Scientist: The target is a lytic transglycosylase domain-containing protein from Enterobacterales.

Target sequence: MMFKTLVTAFLITSAISSTSYAAKQNCASDAEAEYSVPVGLLSVMSAQEVSRPKDTFYGPMRLYKGVIPFAASGIGATENEIKTNPCQNYRGAAWLLMNKFGGKDTKDIFTAVNVYYYGTHKKEFGPVTINIRKLYQGFR

Starting minibinder: QRFDRDEFRRFMERVVEPIEELLEELGDPELQDILDFAYFVFGTLEEMSDSNLADLIEDLADMIEDYNDPSLDDIARDLRSFARLIRREL

Computed backbone of the complex, before any changes:
Amino acid sequence: MMFKTLVTAFLITSAISSTSYAAKQNCASDAEAEYSVPVGLLSVMSAQEVSRPKDTFYGPMRLYKGVIPFAASGIGATENEIKTNPCQNYRGAAWLLMNKFGGKDTKDIFTAVNVYYYGTHKKEFGPVTINIRKLYQGFR
Amino acid sequence: QRFDRDEFRRFMERVVEPIEELLEELGDPELQDILDFAYFVFGTLEEMSDSNLADLIEDLADMIEDYNDPSLDDIARDLRSFARLIRREL
Repeated sequence: MMFKTLVTAFLITSAISSTSYAAKQNCASDAEAEYSVPVGLLSVMSAQEVSRPKDTFYGPMRLYKGVIPFAASGIGATENEIKTNPCQNYRGAAWLLMNKFGGKDTKDIFTAVNVYYYGTHKKEFGPVTINIRKLYQGFR
Repeated sequence: QRFDRDEFRRFMERVVEPIEELLEELGDPELQDILDFAYFVFGTLEEMSDSNLADLIEDLADMIEDYNDPSLDDIARDLRSFARLIRREL
């Protein structure tokens, strides 16, 4: 009797996922709007096939574990949410790009994109940055 | 013999050239991935905690060793030596 009630409750829990992030996905666009990232830039960045160590970089935006605490503080989320929730990952990436990597203070947003992928001491644009700029400028 | 971040920075400045040359010769996408991560390690080494830097160095050495090209063996060995120096001081 009780075991069948628990199975029923489990099936009801499955219905809670009626609106998944994937099913109504605009996380990149919402994050761009929230943190004033140029329209379409996070989507272009997310689409890059940049292979990074999986235990060190997290989510669709491949956030480095060392900056996740700053993102968590910046957007008001937990570190685990940023690592595991795609929309929080996009929000964390947007906040980092604009507030930690200099996006709001630069006339050239791709300088901040270069910091995102290569850190502050690689002054020359790396291949990922160059490709993103090419795709983004071709997009708009 | 302590971990010297300036010595490691100079080492990383030298590391990218052999990888770039091999990539130019072979055109292997896996070498591009290694090179991009080497650029990240170089670009962030001044700002990372010693523990985080050791993790990044070991990750780069792992990628190079998994690629398994003899011309990169000395680089991987030296990377692991730097990581060991860092961890000894933690």

Colleague: All structures and binding effects here are computed predictions of the interface, not measurements.

Scientist: Should p.Phe37Ile, in the binder's second helix, go into the affinity-maturation round?

Colleague: No; it is predicted to undermine binding. Phe37 rests against the target's Arg52, Pro53 and Phe57, and the isoleucine mutant has no reliable pose. A broad, flat ring probably covers this loop better than a branched side chain.

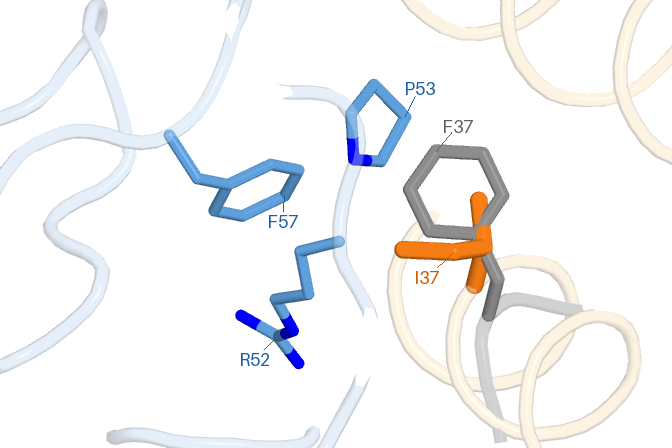
The p.Phe37Ile site beside target Arg52, Pro53 and Phe57, with the old side chain gray, the new one orange and target residues blue. Each close-up shows one of several predicted models, with close polar atoms joined by dashes; a bond that most other predictions lack is treated as absent in the text.

Scientist: Is the binder improved by p.Glu47Met, further along that helix?

Colleague: It appears so, with a large predicted gain. Glu47 hydrogen-bonds to target Thr120, whereas methionine settles against target Val67, Phe70, Lys100 and Phe101. A flexible, nonpolar chain plausibly suits that largely hydrophobic patch. Binder Phe42, Met48 and Asn52 also gain contacts, though some with target Tyr118 and His121 disappear. This becomes the running best.

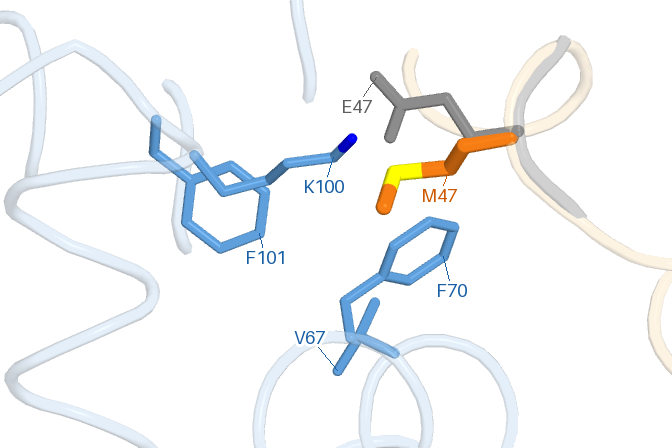
The p.Glu47Met site with target Val67, Phe70, Lys100 and Phe101, the old binder overlaid on the new pose.

Scientist: Is p.Thr44His, also in helix 2, an improvement over the running best?

Colleague: No, it's a big step backward in the prediction. Thr44 only grazes target Gly119. Histidine reaches target Phe101 and hydrogen-bonds to the backbone of Val115 and Gly119, but binder Gln32, Phe40 and Asn52 each lose a contact. Accommodating the ring may cost more elsewhere in this design than it gains locally.

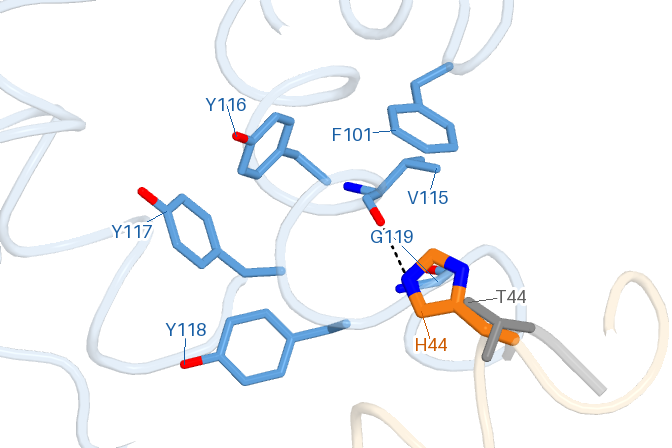
The p.Thr44His site with target Phe101, Val115 and Gly119.

Scientist: Is binding lost with p.Tyr39Asp and p.Met47Asp together in helix 2?

Colleague: Yes, predicted binding declines. Asp39 keeps the tyrosine's contacts with target Tyr118 and Lys122 and adds a salt bridge to the lysine. Asp47 leaves the hydrophobic patch and hydrogen-bonds to target Thr120, as the original glutamate does. Losing the methionine's packing is a plausible cause, but neither substitution is isolated.

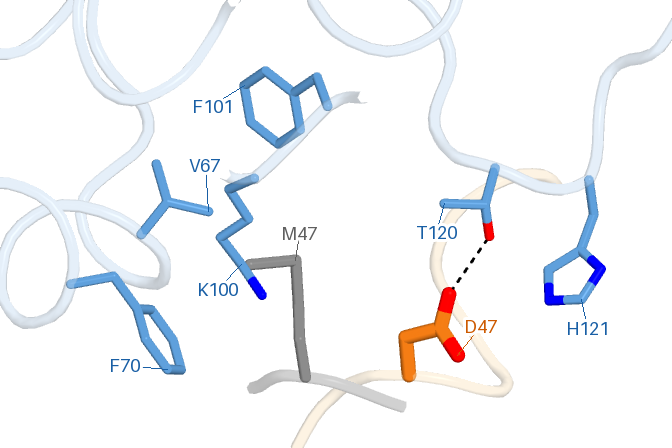
The p.Met47Asp site with target Val67, Phe70, Phe101 and Thr120.

Scientist: Would you expect p.Tyr39Arg with p.Met47Val to help the binder engage the target?

Colleague: No, they should hinder engagement badly, and no dependable pose emerges. Arginine would put a positive charge near target Lys122, and valine may be too short to reach the patch that Met47 covers. Either could be responsible.

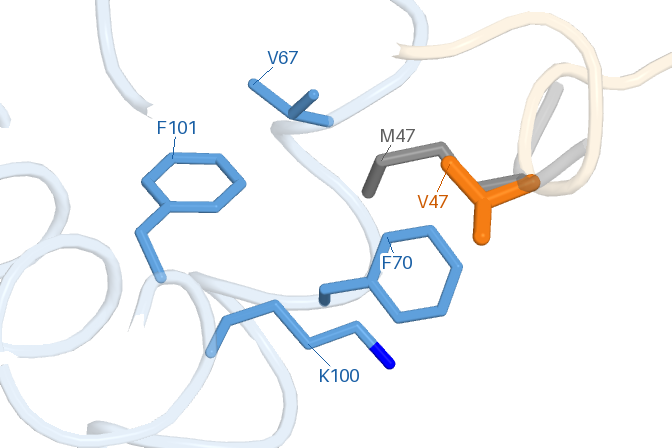
The p.Met47Val site with target Val67, Phe70, Lys100 and Phe101, the mutant overlaid on the earlier pose.

Scientist: Is p.Met48His, in the loop after helix 2, an upgrade?

Colleague: No, a large predicted downgrade. Met48 lies against target Tyr64 and Gly66. Histidine keeps Tyr64 and hydrogen-bonds to it, but lets go of Gly66, while binder Asn52 loses its bond to target Lys65. A rigid polar ring may fit this loop less well than a pliable chain.

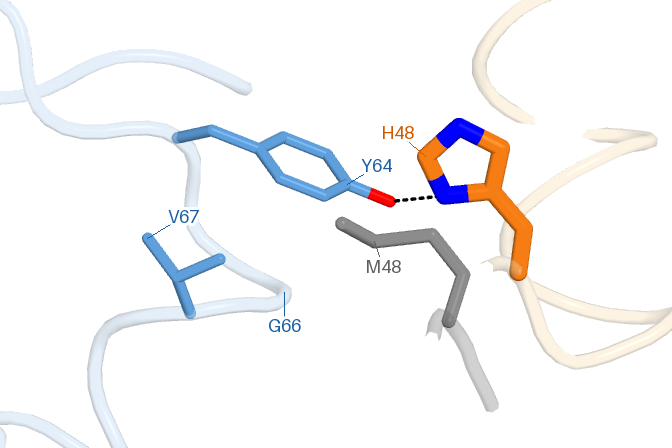
The p.Met48His site with target Tyr64, Gly66 and Val67.

Scientist: Should p.Tyr39Phe plus p.Met48Arg go forward for affinity maturation?

Colleague: No; the pair seems to weaken predicted binding severely, leaving no trustworthy pose. Phenylalanine removes the hydroxyl from a ring lying against target Tyr118 and Lys122. Arginine adds charge where methionine meets target Tyr64 and Gly66. That looks the harsher change, but their effects can't be separated.

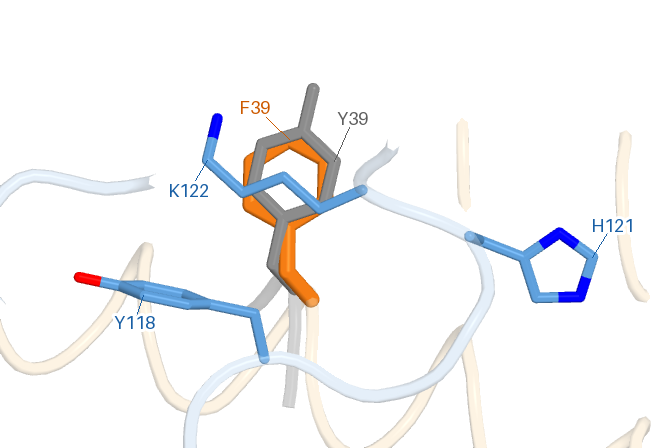
The p.Tyr39Phe site with target Tyr118, His121 and Lys122.

Scientist: Is the binder improved by p.Asn52Gln, in helix 3?

Colleague: It appears not; predicted binding worsens sharply. Asn52 makes a backbone hydrogen bond with target Tyr64, bonds to Lys65 and touches Gly66. Glutamine offers the same amide on a longer arm, yet the mutant can't be placed with confidence, suggesting that exact reach matters.

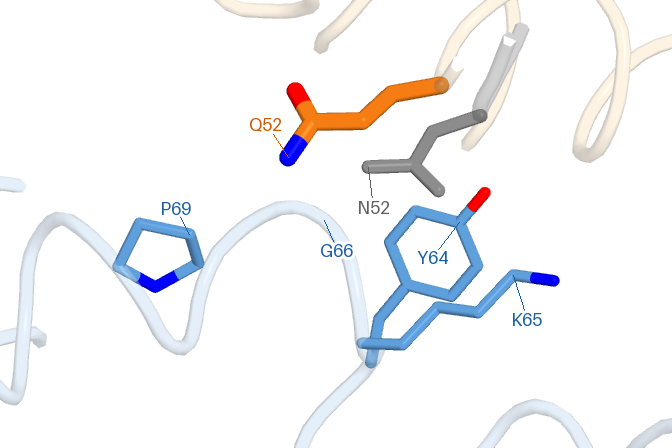
The p.Asn52Gln site with target Tyr64, Lys65 and Gly66.

Scientist: Does p.Gly43Met, in helix 2, improve on the running best?

Colleague: No, it's a major predicted setback, with no settled pose. Gly43 comes close enough to target Thr120 for their backbones to hydrogen-bond. That approach probably leaves no room for a long side chain.

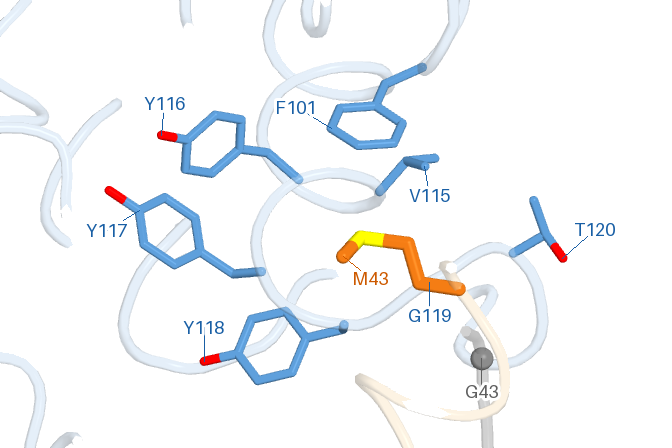
The p.Gly43Met site with target Tyr118, Gly119 and Thr120.

Scientist: Is binding lost with p.Met47Gln and p.Asn52Val?

Colleague: Yes, it falls steeply in the prediction, and the pose becomes uncertain. Glutamine is about methionine's length but brings a polar tip to the hydrophobic patch, while valine has no amide to offer target Lys65. Both could contribute.

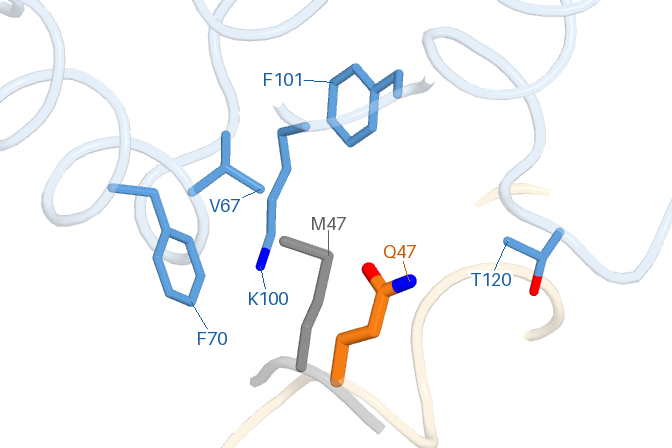
The p.Met47Gln site with target Val67, Phe70, Lys100 and Phe101.

Scientist: Would you expect p.Phe42Tyr, in helix 2, to help engagement?

Colleague: No, it should hinder it considerably. Either ring sits against target His121, and binder Asn52 loses its hydrogen bond to target Lys65. The local contacts don't explain why one added hydroxyl costs so much.

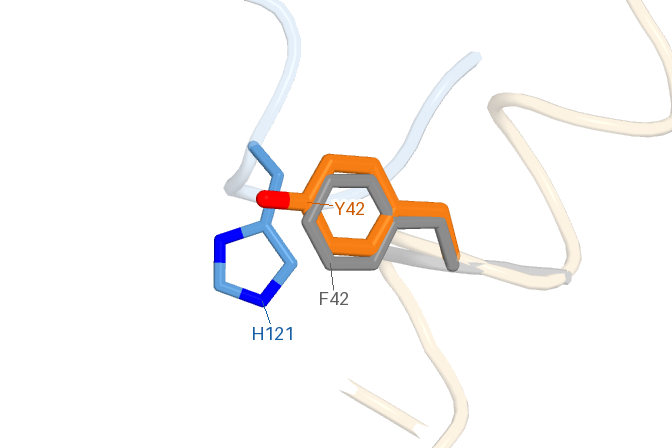
The p.Phe42Tyr site with target His121.

Scientist: Is p.Phe40Ser, in the same helix, an upgrade?

Colleague: No, a steep computed downgrade. Phe40 spans target Arg52, Phe57 and Tyr64, and the serine mutant finds no convincing pose. Such a small polar residue presumably leaves those aromatic surfaces uncovered.

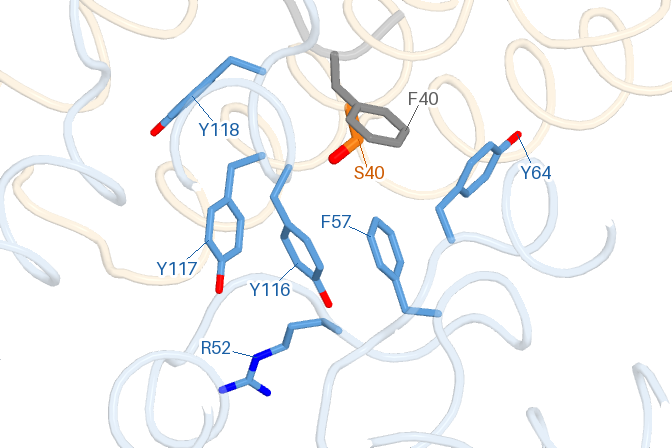
The p.Phe40Ser site with target Arg52, Phe57 and Tyr64.

Scientist: Should p.Phe40Met with p.Phe42Asn enter the maturation round?

Colleague: No; they are predicted to undermine binding heavily, and the pose is unresolved. The binder gives up one ring against target Arg52, Phe57 and Tyr64 and another against His121. Methionine is hydrophobic but not flat, and asparagine is small and polar; which matters more is unclear.

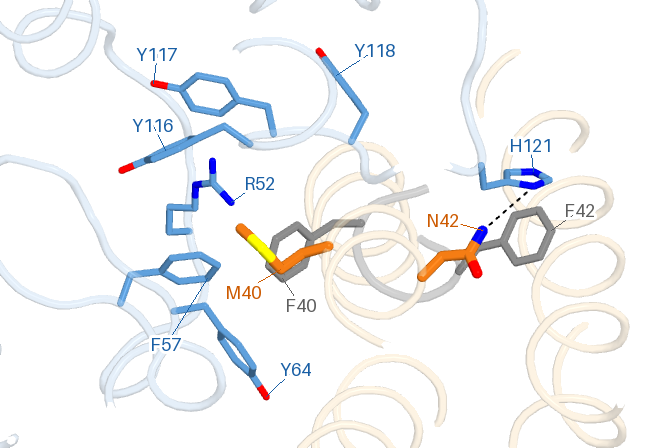
The p.Phe40Met and p.Phe42Asn sites with target Arg52, Phe57, Tyr64 and His121.

Scientist: Is the binder improved by p.Phe40Tyr?

Colleague: It appears so, and the predicted gain is large. Tyrosine keeps the packing against target Arg52, Phe57 and Tyr64, and binder Glu46 gains a hydrogen bond to target His121. Retaining the ring probably preserves the fit, but the hydroxyl has no evident bonding partner, so the size of the gain is unexplained. The running best now carries Met47 and Tyr40.

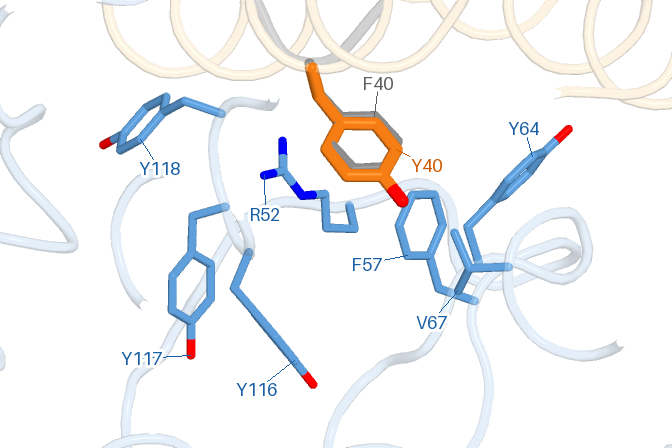
The p.Phe40Tyr site with target Arg52, Phe57 and Tyr64.

Scientist: On that background, is p.Thr44His an improvement over the running best?

Colleague: No, it's predicted to be on par, so Thr44 stays. Where threonine just brushes target Gly119, histidine again reaches Phe101 and the Val115 backbone, but binder Gly43 loses its bonds to target Thr120. On both backgrounds it trades existing contacts for new ones, and the cost seems to depend on the surrounding design.

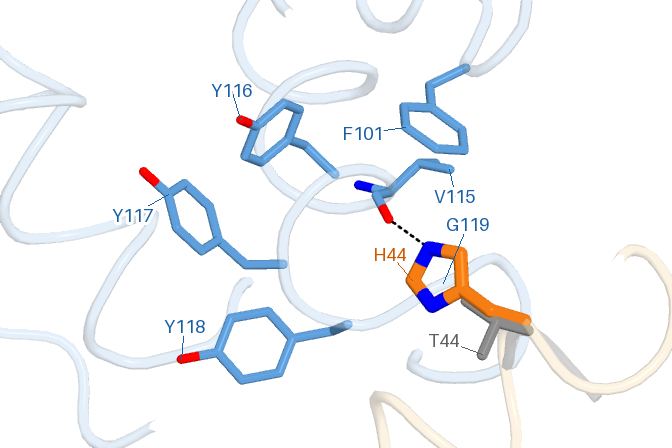
The p.Thr44His site with target Phe101, Val115 and Gly119.

Scientist: Is binding lost with p.Met47Gln and, in helix 3, p.Leu56Asp?

Colleague: Yes, predicted binding drops sharply, with no credible pose. Leu56 leans on target Tyr64, and Met47 on the patch around Phe70 and Phe101. Making both polar probably weakens hydrophobic packing, though neither can be blamed alone.

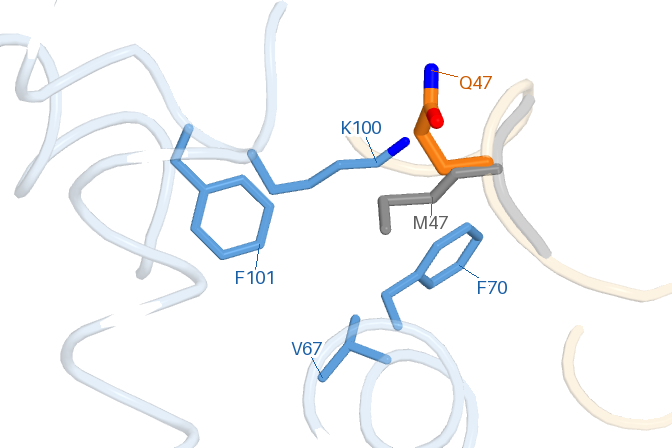
The p.Met47Gln site with target Val67, Phe70, Lys100 and Phe101, the mutant overlaid on the earlier pose.

Scientist: Would you expect p.Arg9Asp, in helix 1, to help engagement?

Colleague: No, it should hinder it greatly. Arg9 has no consistent target contact, and aspartate only skims target His121. Despite gains at binder Asp36 and Leu56, Glu46 loses its bond to that histidine, Tyr40 loses target Arg52, and Met47 loses target Val67. Reversing a charge in an already acidic binder may shift how it sits.

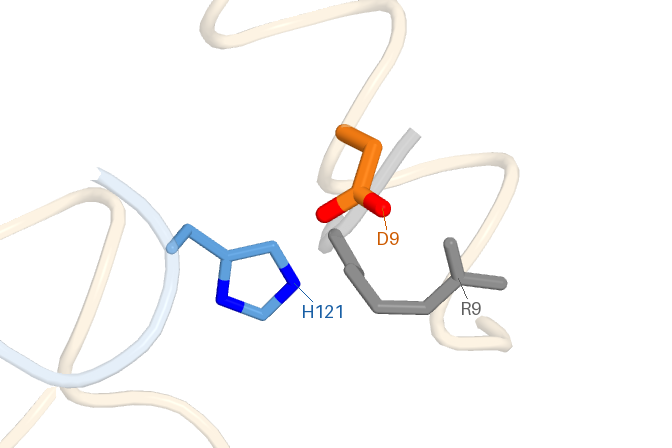
The p.Arg9Asp site with target His121.

Scientist: Is p.Glu46Ser with p.Asn52Val an upgrade?

Colleague: No, a large predicted downgrade. Serine drops the hydrogen bond to target His121. Valine keeps target Gly66 but loses Tyr64 and Lys65. Binder Phe37 and Tyr40 also lose packing, which new contacts at Asp33 and Met63 apparently don't offset. Each substitution removes hydrogen bonding, so both are suspects.

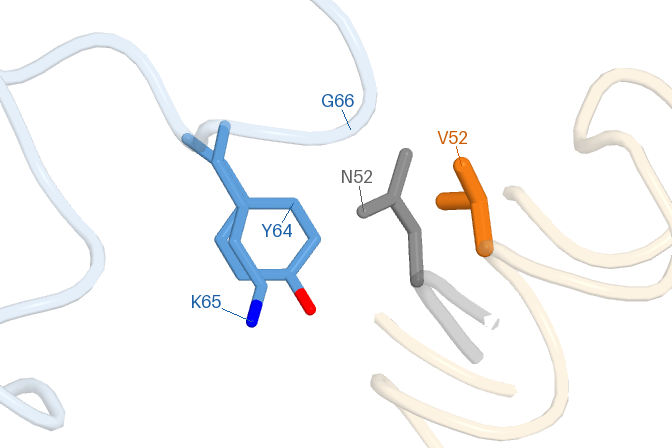
The p.Asn52Val site with target Tyr64, Lys65 and Gly66.

Scientist: Should p.Pro18Glu in helix 1 and p.Pro29Lys in helix 2 go into the maturation round?

Colleague: Yes; together they seem to boost predicted binding, and both are kept. Neither position makes a lasting target contact before or after, so contacts don't explain it. Proline lacks the backbone hydrogen that helices use for bonding, and replacing it may steady the fold, but the credit can't be divided.

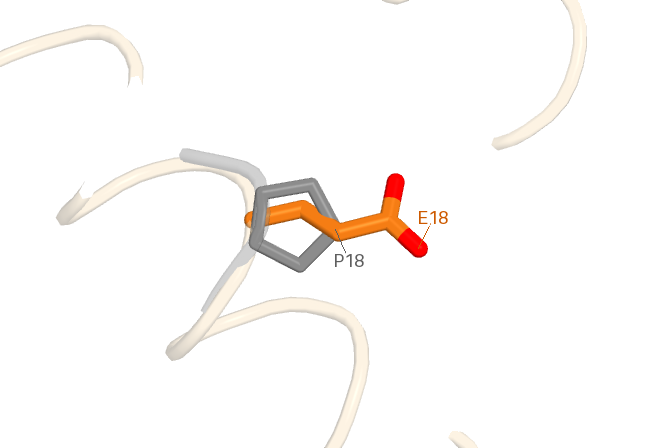
The p.Pro18Glu site, with no target residue close enough to be drawn.

Scientist: Which design is best overall?

Colleague: The one with p.Pro18Glu, p.Pro29Lys, p.Phe40Tyr and p.Glu47Met. It is predicted to bind far better than the start, with a confidently modelled interface.

Its sequence: QRFDRDEFRRFMERVVEEIEELLEELGDKELQDILDFAYYVFGTLEMMSDSNLADLIEDLADMIEDYNDPSLDDIARDLRSFARLIRREL

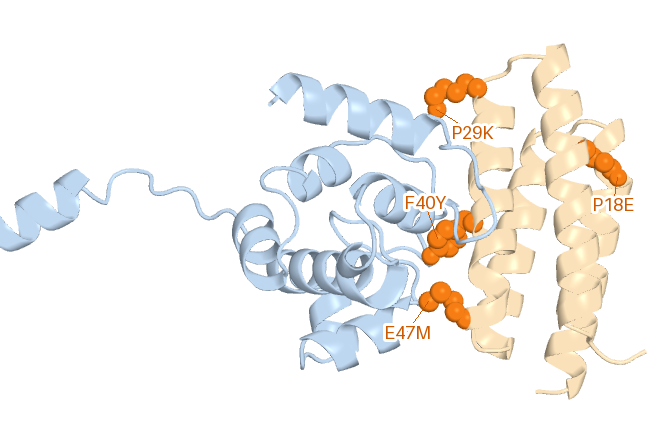
The whole final complex, with the target pale blue, the binder pale orange and side chains that differ from the start as orange spheres.

Scientist: What does this target want from a binder?

Colleague: The predictions favor a largely nonpolar face on helix 2. That means methionine at 47 for the target's Val67, Phe70, Lys100 and Phe101, and aromatic rings for its Arg52 to Tyr64 stretch: phenylalanine at 37 and preferably tyrosine at 40. Phe42 suits target His121, and glycine at 43 allows close backbone contact with target Thr120. Binder Met48 and a short amide at 52 suit the target's Tyr64 to Gly66 loop.

Binder Tyr39, Glu46 and Leu56 look worth keeping, though they are only changed in pairs. The salt bridge from binder Asp55 to target Lys65 and the hydrogen bond from Asp59 to target Thr56 are present at both start and finish, but untested. Away from the interface, the predictions favor replacing the two helical prolines together and keeping Arg9.

They disfavor polar or short residues at 47, on evidence mostly from paired substitutions, along with losing the ring at 37 or 40, adding bulk at 43, and histidine at 48. Histidine at 44 brings no net predicted gain, and even conservative swaps at 42 and 52 are predicted to be costly.